Engineer: This site on a bacterial DUF4864 domain-containing protein mixes greasy side chains with polar groups and strand backbone. How can a helical minibinder cover the first without stranding the others?

Target: MNITNSDAIAIRYVIERQLEAFQRDDTLGAFAFASPGIQTQFRTAENFMEMVRVSYPAVYRPRSVLFQNIINIHGKITQPVLLLGPDGVPVKALYVMERQPDITWKINGCVLLPVEAEFN

Starting binder: MTTKEAFKYAEDQIKKDPSGAFDAVLSLLNFLKDSDDNNEEIYEILKEALEYQKKQEGGEEGLKILVEEAKIFFS

Here is the predicted structure of the unmutated complex.
């Protein structure tokens, strides 16, 4: 799937707005950026926020955020973002993005990986 | 065993025994790697994610989430 520069801008906007919503503890606002599939999985905004708070501390309270180039993983438009967690430990977040019927973007997944500091 | 069956098996194992979630996810990833050479890129990504979760204290919830995220790449 080819994406445009305006798609890339829209994807970054969505992720930035959700990160800001976490900073404000705007539970409904953060949940609104999650895809329908994620919303069905967690059922309520409160369940979603609790999961993020417990399992994604670097997303919930990042000390710094660095966007990398968008990539395609098995047909999924993916935005890598380098996050510095509240404990000062970096993590790489792979945001799997989903285009909606109204041409907006939602976050369909966020896979956390260690930041590679070594070869093999 | 099919890919769908492997995911269901892993989910059922985690539900029955959350303390065994790491082993269930590892078994799932090994199945995916062994079943199709085209799964190599996804396997490597998910293996790194599994190793990240292994380092987290009380990471069973993160492992459940990882299984759901893995499905994104196979549906």
């Amino acid at each position: 799937m080819n994406i445009t520069n305006s798609d890339a801008i829209a994807i970054r906007y969505v992720i930035e707005r959700q990160l800001e919503a976490f900073q404000r503890d705007d539970t409904l606002g953060a949940f609104a950026f999650a895809s329908p599939g994620i919303q069905t999985q967690f059922r309520t905004a409160e369940n979603f926020m609790e999961m993020v708070r417990v399992s994604y501390p670097a997303v919930y309270r990042p000390r710094s955020v660095l966007f990398q180039n968008i990539i395609n993983i098995h047909g999924k438009i993916t935005q890598p973002v380098l996050l510095l967690g509240p404990d000062g430990v970096p993590v790489k977040a792979l945001y799997v993005m989903e285009r909606q019927p109204d041409i907006t973007w939602k976050i369909n997944g966020c896979v956390l990986l260690p930041v590679e500091a070594e070869f093999n | 065993m099919t890919t769908k069956e492997a995911f269901k098996y892993a989910e059922d194992q985690i539900k029955k025994d959350p303390s065994g979630a790491f082993d269930a996810v590892l078994s799932l990833l090994n199945f995916l790697k062994d079943s199709d050479d085209n799964n190599e890129e996804i396997y490597e990504i998910l293996k790194e994610a599994l190793e990240y979760q292994k380092k987290q204290e009380g990471g069973e919830e993160g492992l459940k989430i990882l299984v759901e995220e893995a499905k994104i790449f196979f549906s």

Analyst: Its third and fourth helices lie across the site. All structures and outcomes here are computed, and none has been confirmed by experiment.

Engineer: Binder Ala49, in helix 3, grazes target Val111, Leu112 and Leu113. What about Ala49 to Trp?

Analyst: It ranks far lower, with no reliable pose. An indole probably cannot fit so near the strand.

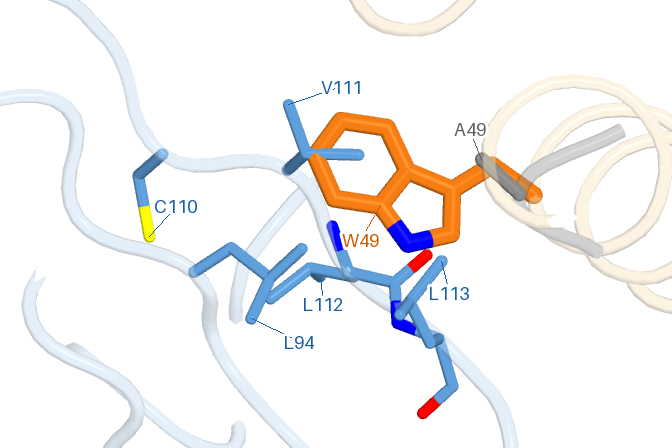
Ala49 to Trp, overlaid on the earlier pose near target Val111 to Leu113, with the old side chain gray, the new orange and the target blue. In every panel, a dashed line is a polar contact in that particular model; the discussion ignores those that don't recur across predictions.

Engineer: And Ala49 to Pro, Tyr52 to Leu and Ile72 to Trp together? Tyr52 covers target Val91 and Leu112 through Pro114; Ile72 meets target Lys76.

Analyst: Far worse, with uncertain placement. Proline may disrupt the helix, but the substitutions cannot be separated.

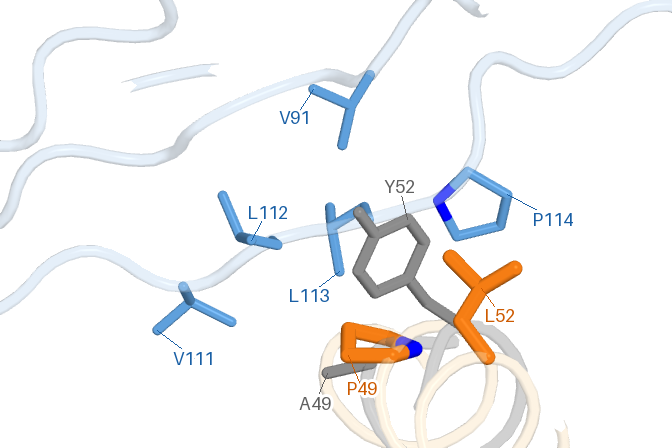
Tyr52 to Leu and Ala49 to Pro, overlaid on the earlier pose near target Val91 and Val111 to Pro114.

Engineer: What of Ile42 to Leu, Ala49 to Ser and Ile65 to Asn? Ile42 touches target His74, and Ile65, in helix 4, touches target Met51 and Tyr56.

Analyst: This ranks better and becomes the template, the design that later substitutions build on. Leu42 keeps its contact, Ser49 hydrogen-bonds to the target's Leu112 backbone, and Asn65 bonds to target Gln41 and Tyr56. Satisfying polar groups plausibly helps, though no single substitution can take credit.

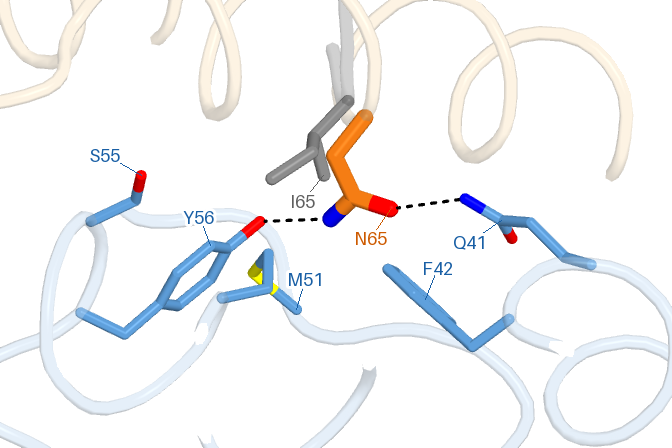
Ile65 to Asn beside target Gln41, Met51 and Tyr56.

Engineer: Phe74, in the binder's tail, just brushes target His74. Phe74 to Lys?

Analyst: That ranks much lower. Lys74 finds no stable partner, and the binder loses contacts with target Gln41 and Ser55. The ring may support the binder's own fold.

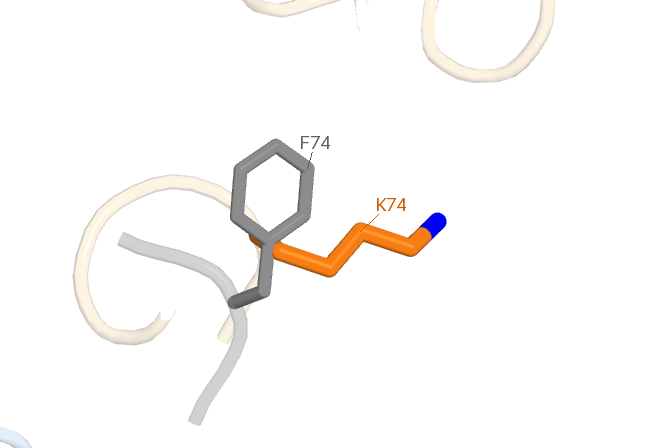
Phe74 to Lys, with the old binder overlaid on the new pose.

Engineer: Suppose we combine Leu42 to Lys, Ser49 to Thr and Glu69 to Ile. The first two hold target His74 and Leu112; Glu69 hydrogen-bonds to target Tyr56 and the Cys110 backbone.

Analyst: The design ranks far worse, and no dependable pose emerges. Isoleucine cannot make those side-chain bonds, which may contribute.

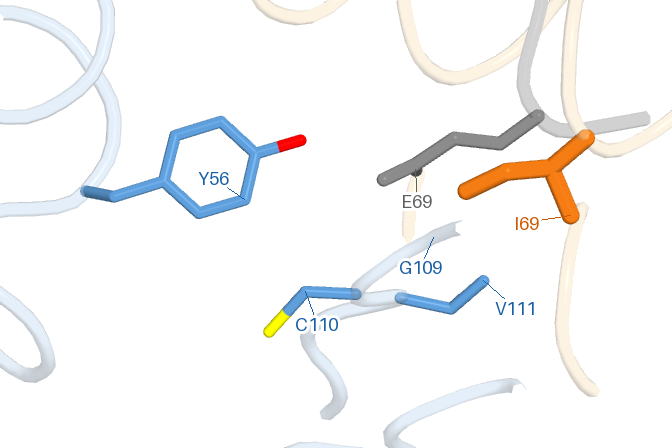
Glu69 to Ile, overlaid on the earlier pose near target Tyr56 and Cys110.

Engineer: How about Glu68 to Gly, Phe73 to Gln and Ser75 to Ile? Glu68 meets target Gln41, Phe73 nestles among target Ile73, His74, Lys76 and Val96, and Ser75 skims that lysine.

Analyst: It ranks far lower, without a trustworthy pose. Losing the ring and loosening helix 4 with glycine are both suspects.

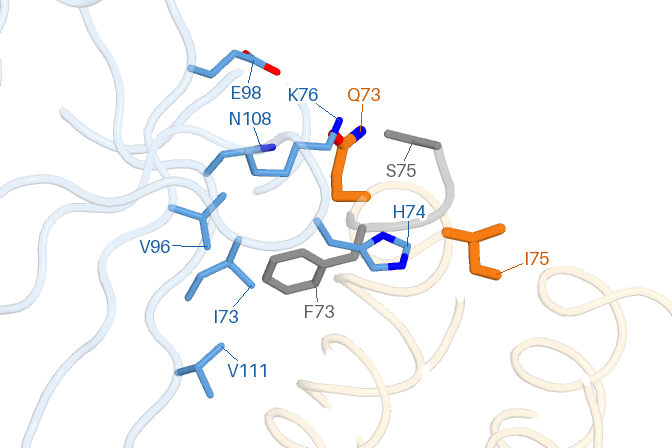
Phe73 to Gln and Ser75 to Ile, overlaid on the earlier pose near target Ile73, His74 and Lys76.

Engineer: And Phe73 to Tyr alone, in that same cluster?

Analyst: Tyrosine ranks worse. It retains target Ile73, His74 and Lys76 but loses Val96, so the hydroxyl may shift the ring from its greasy seat.

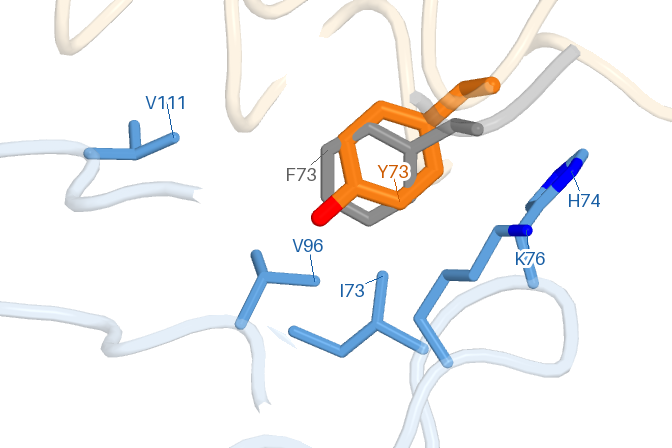
Phe73 to Tyr among target Ile73, His74, Lys76 and Val96.

Engineer: What does Phe74 to Pro do, given the ring's faint contact with target His74?

Analyst: The ranking falls a long way. Pro74 makes no lasting contact, and its neighbors lose their hold on target Ile73 and the hydrogen bond to Lys76. Proline may distort the end of helix 4.

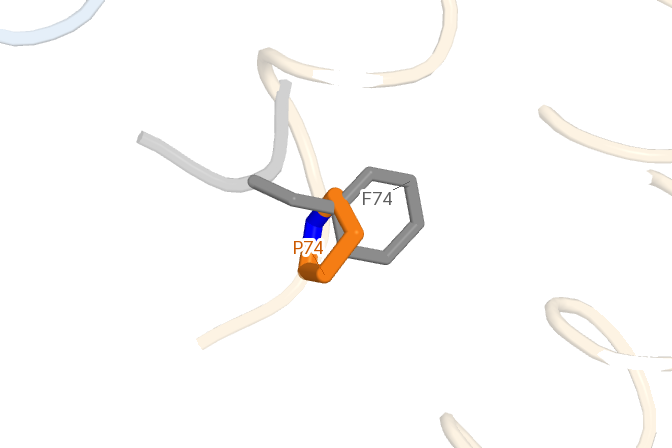
Phe74 to Pro, with the old binder overlaid on the new pose.

Engineer: The backbone of binder loop residue Gly58 hydrogen-bonds to target Ser55. Gly58 to Asp?

Analyst: It ranks about level, so the template stays. The bond disappears, suggesting it is dispensable.

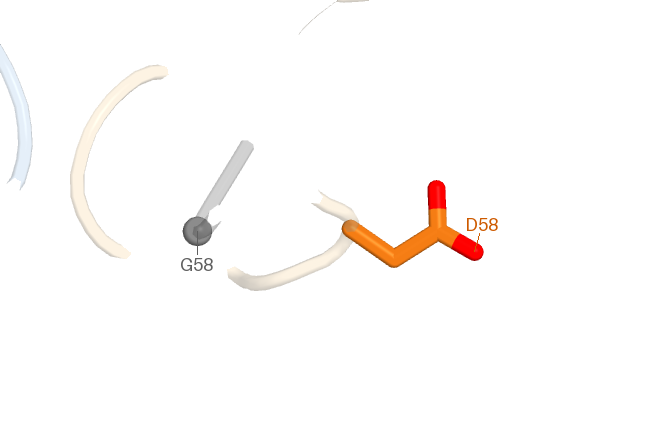
Gly58 to Asp, with the old binder overlaid on the new pose.

Engineer: What about Phe73 to Leu, replacing the ring that spans target Ile73, His74, Lys76 and Val96?

Analyst: Leucine ranks lower. It touches only Val96, so being hydrophobic seems insufficient without the ring's reach.

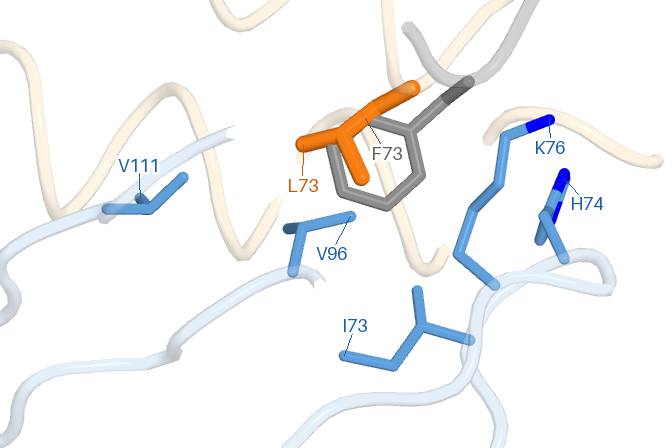
Phe73 to Leu among target Ile73, His74, Lys76 and Val96.

Engineer: Binder Gln53, in helix 3, lightly touches target Ser55, Tyr56 and Leu112. Gln53 to Ile?

Analyst: That design ranks far worse. Ile53 only grazes Tyr56, and binder Glu69 loses its bond to that tyrosine. A side chain branched near the backbone may fit poorly here.

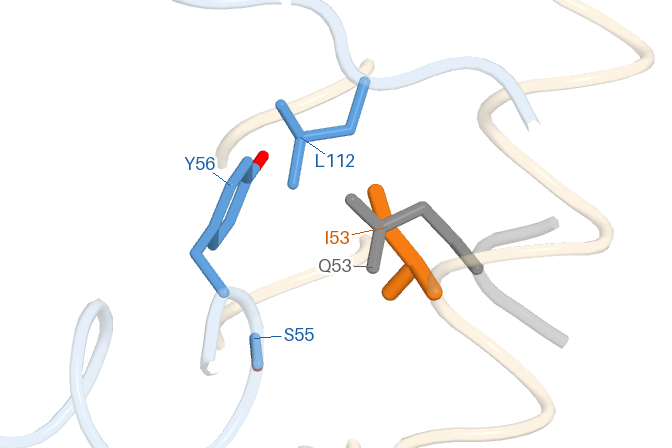
Gln53 to Ile beside target Ser55, Tyr56 and Leu112.

Engineer: Take Leu42 to Phe, Gln53 to Val and Glu61 to Lys. Leu42 rests on target His74, while Gln53 and Glu61 both skim target Ser55.

Analyst: Together they rank much lower. The binder shifts, Phe42 moves onto target Ile73, and Val53 and Lys61 have no steady partners. Valine shares isoleucine's branching, but the blame is unresolved.

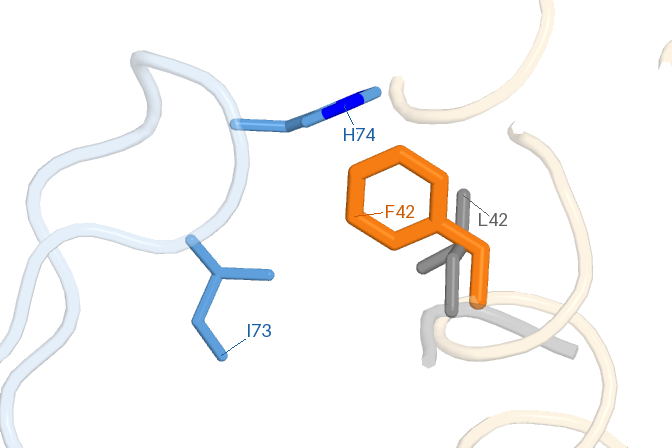
Leu42 to Phe near target Ile73 and His74.

Engineer: Binder Asn65 bonds to target Gln41 and Tyr56 and touches Met51. Asn65 to Leu?

Analyst: The ranking hardly moves, and the template stands. Leu65 lies against Met51 and Tyr56, so nonpolar contact apparently substitutes for the hydrogen bonds.

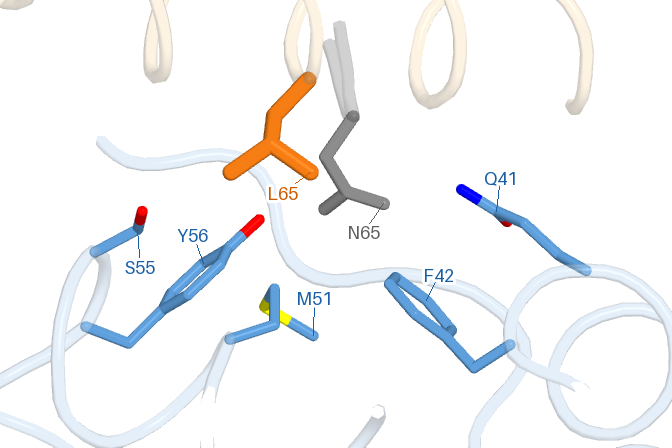
Asn65 to Leu beside target Gln41, Met51 and Tyr56.

Engineer: And Glu69 to Asn? The glutamate bonds to target Tyr56 and the Cys110 backbone and leans on Val111.

Analyst: This ranks higher and is the new template. Asn69 keeps those bonds and the Val111 contact. A neutral amide probably costs less to bury than a carboxylate.

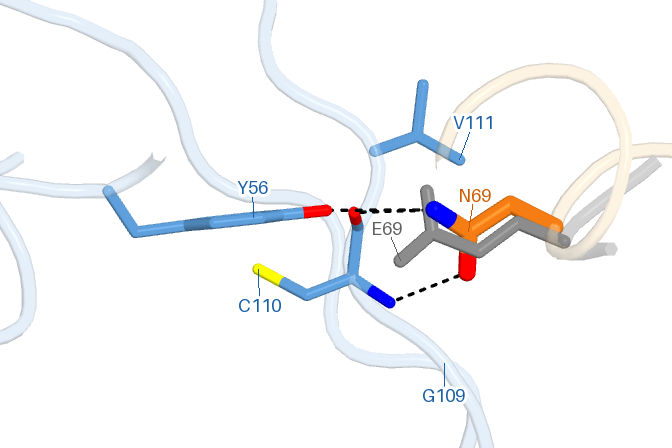
Glu69 to Asn beside target Tyr56, Cys110 and Val111.

Engineer: What about Glu48 to Trp with Phe73 to Asn? Glu48 brushes target Leu113 and Pro114; Phe73 fills its cluster around target Ile73.

Analyst: The pair ranks far worse, with no convincing pose. That fits the other losses at binder position 73, although Trp48 may contribute.

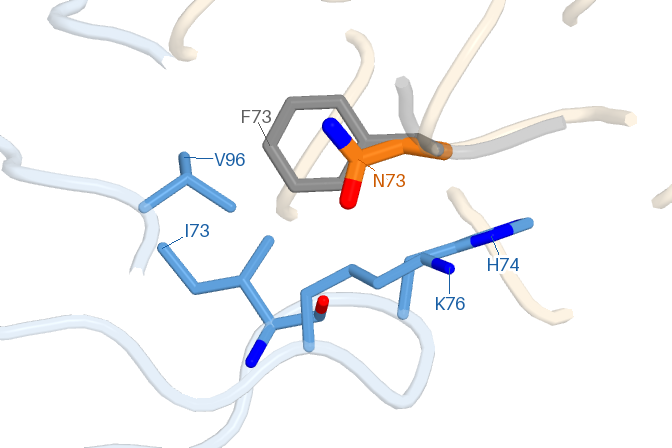
Phe73 to Asn, overlaid on the earlier pose near target Ile73, His74, Lys76 and Val96.

Engineer: Binder Leu42 and Phe74 both now rest against target His74. Leu42 to Ala with Phe74 to Ile?

Analyst: It ranks far below the template. Ala42 still reaches His74, but Ile74 hardly does, and binder Phe73 loses its packing against target His74 and Lys76. Smaller neighbors may leave that ring unsupported.

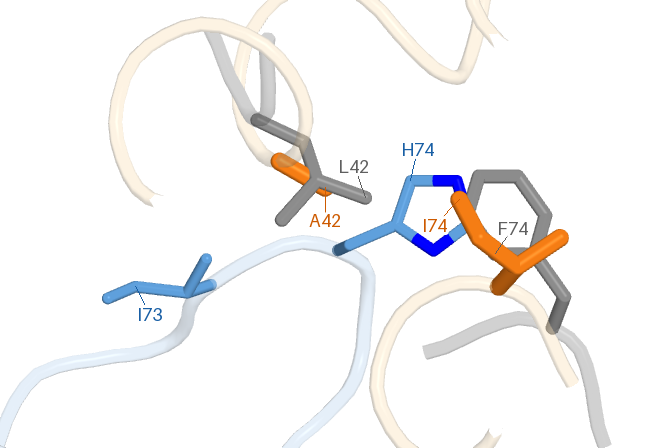
Leu42 to Ala and Phe74 to Ile near target Ile73 and His74.

Engineer: And Asn38 to Gly with Gln53 to Trp? Asn38, in a binder loop, grazes target His74, and Gln53 grazes target Leu112.

Analyst: This ranks better and is carried forward. Trp53 spreads over target Ser55, Tyr56 and Leu112, though binder Asn69 loses its Tyr56 bond. Gly38 has no steady contact, but binder Asp37 gains a backbone bond to target His74. Either the broad indole or a more flexible loop could account for the gain.

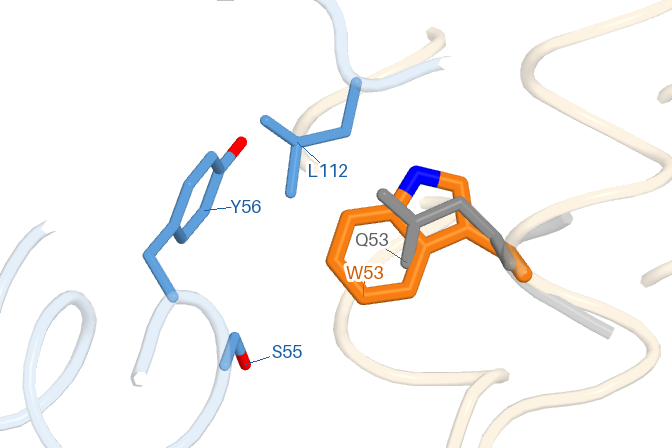
Gln53 to Trp beside target Ser55, Tyr56 and Leu112.

Engineer: Which design is best overall?

Analyst: That last one, which ranks far above the start and has a confidently predicted interface. It carries Gly38, Leu42, Ser49, Trp53, Asn65 and Asn69.

Final binder: MTTKEAFKYAEDQIKKDPSGAFDAVLSLLNFLKDSDDGNEELYEILKESLEYWKKQEGGEEGLKNLVENAKIFFS

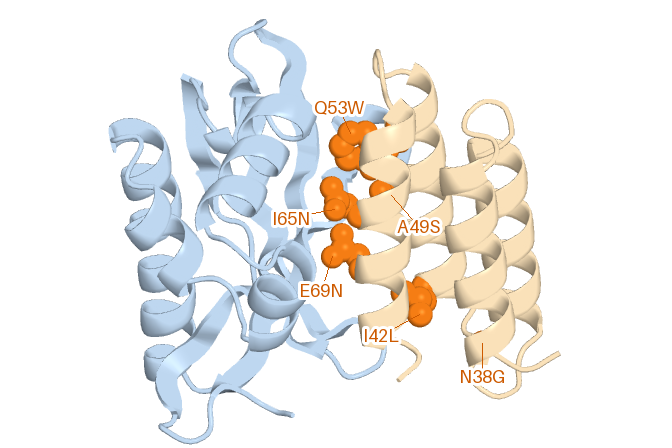
The final complex, with the target pale blue, the binder pale orange and changed side chains as orange spheres.

Engineer: So what does this target want from a binder?

Analyst: The predictions favor small or neutral polar groups facing the target's strand backbone: Ser49 at Leu112 and Asn69 at Cys110. Around them they favor aromatic cover, with Phe73 at target Ile73, His74 and Lys76, Tyr52 over target Val91 and Leu112 through Pro114, and Trp53 over target Tyr56. Support for Ser49, Tyr52 and Trp53 comes only from combined substitutions and modelled contacts. Binder position 65 accepts Asn or Leu, and Phe74 is worth keeping despite its sparse contacts. The predictions argue against bulk at binder position 49, early branching at 53, a carboxylate at 69, and replacing either Phe73 or Phe74.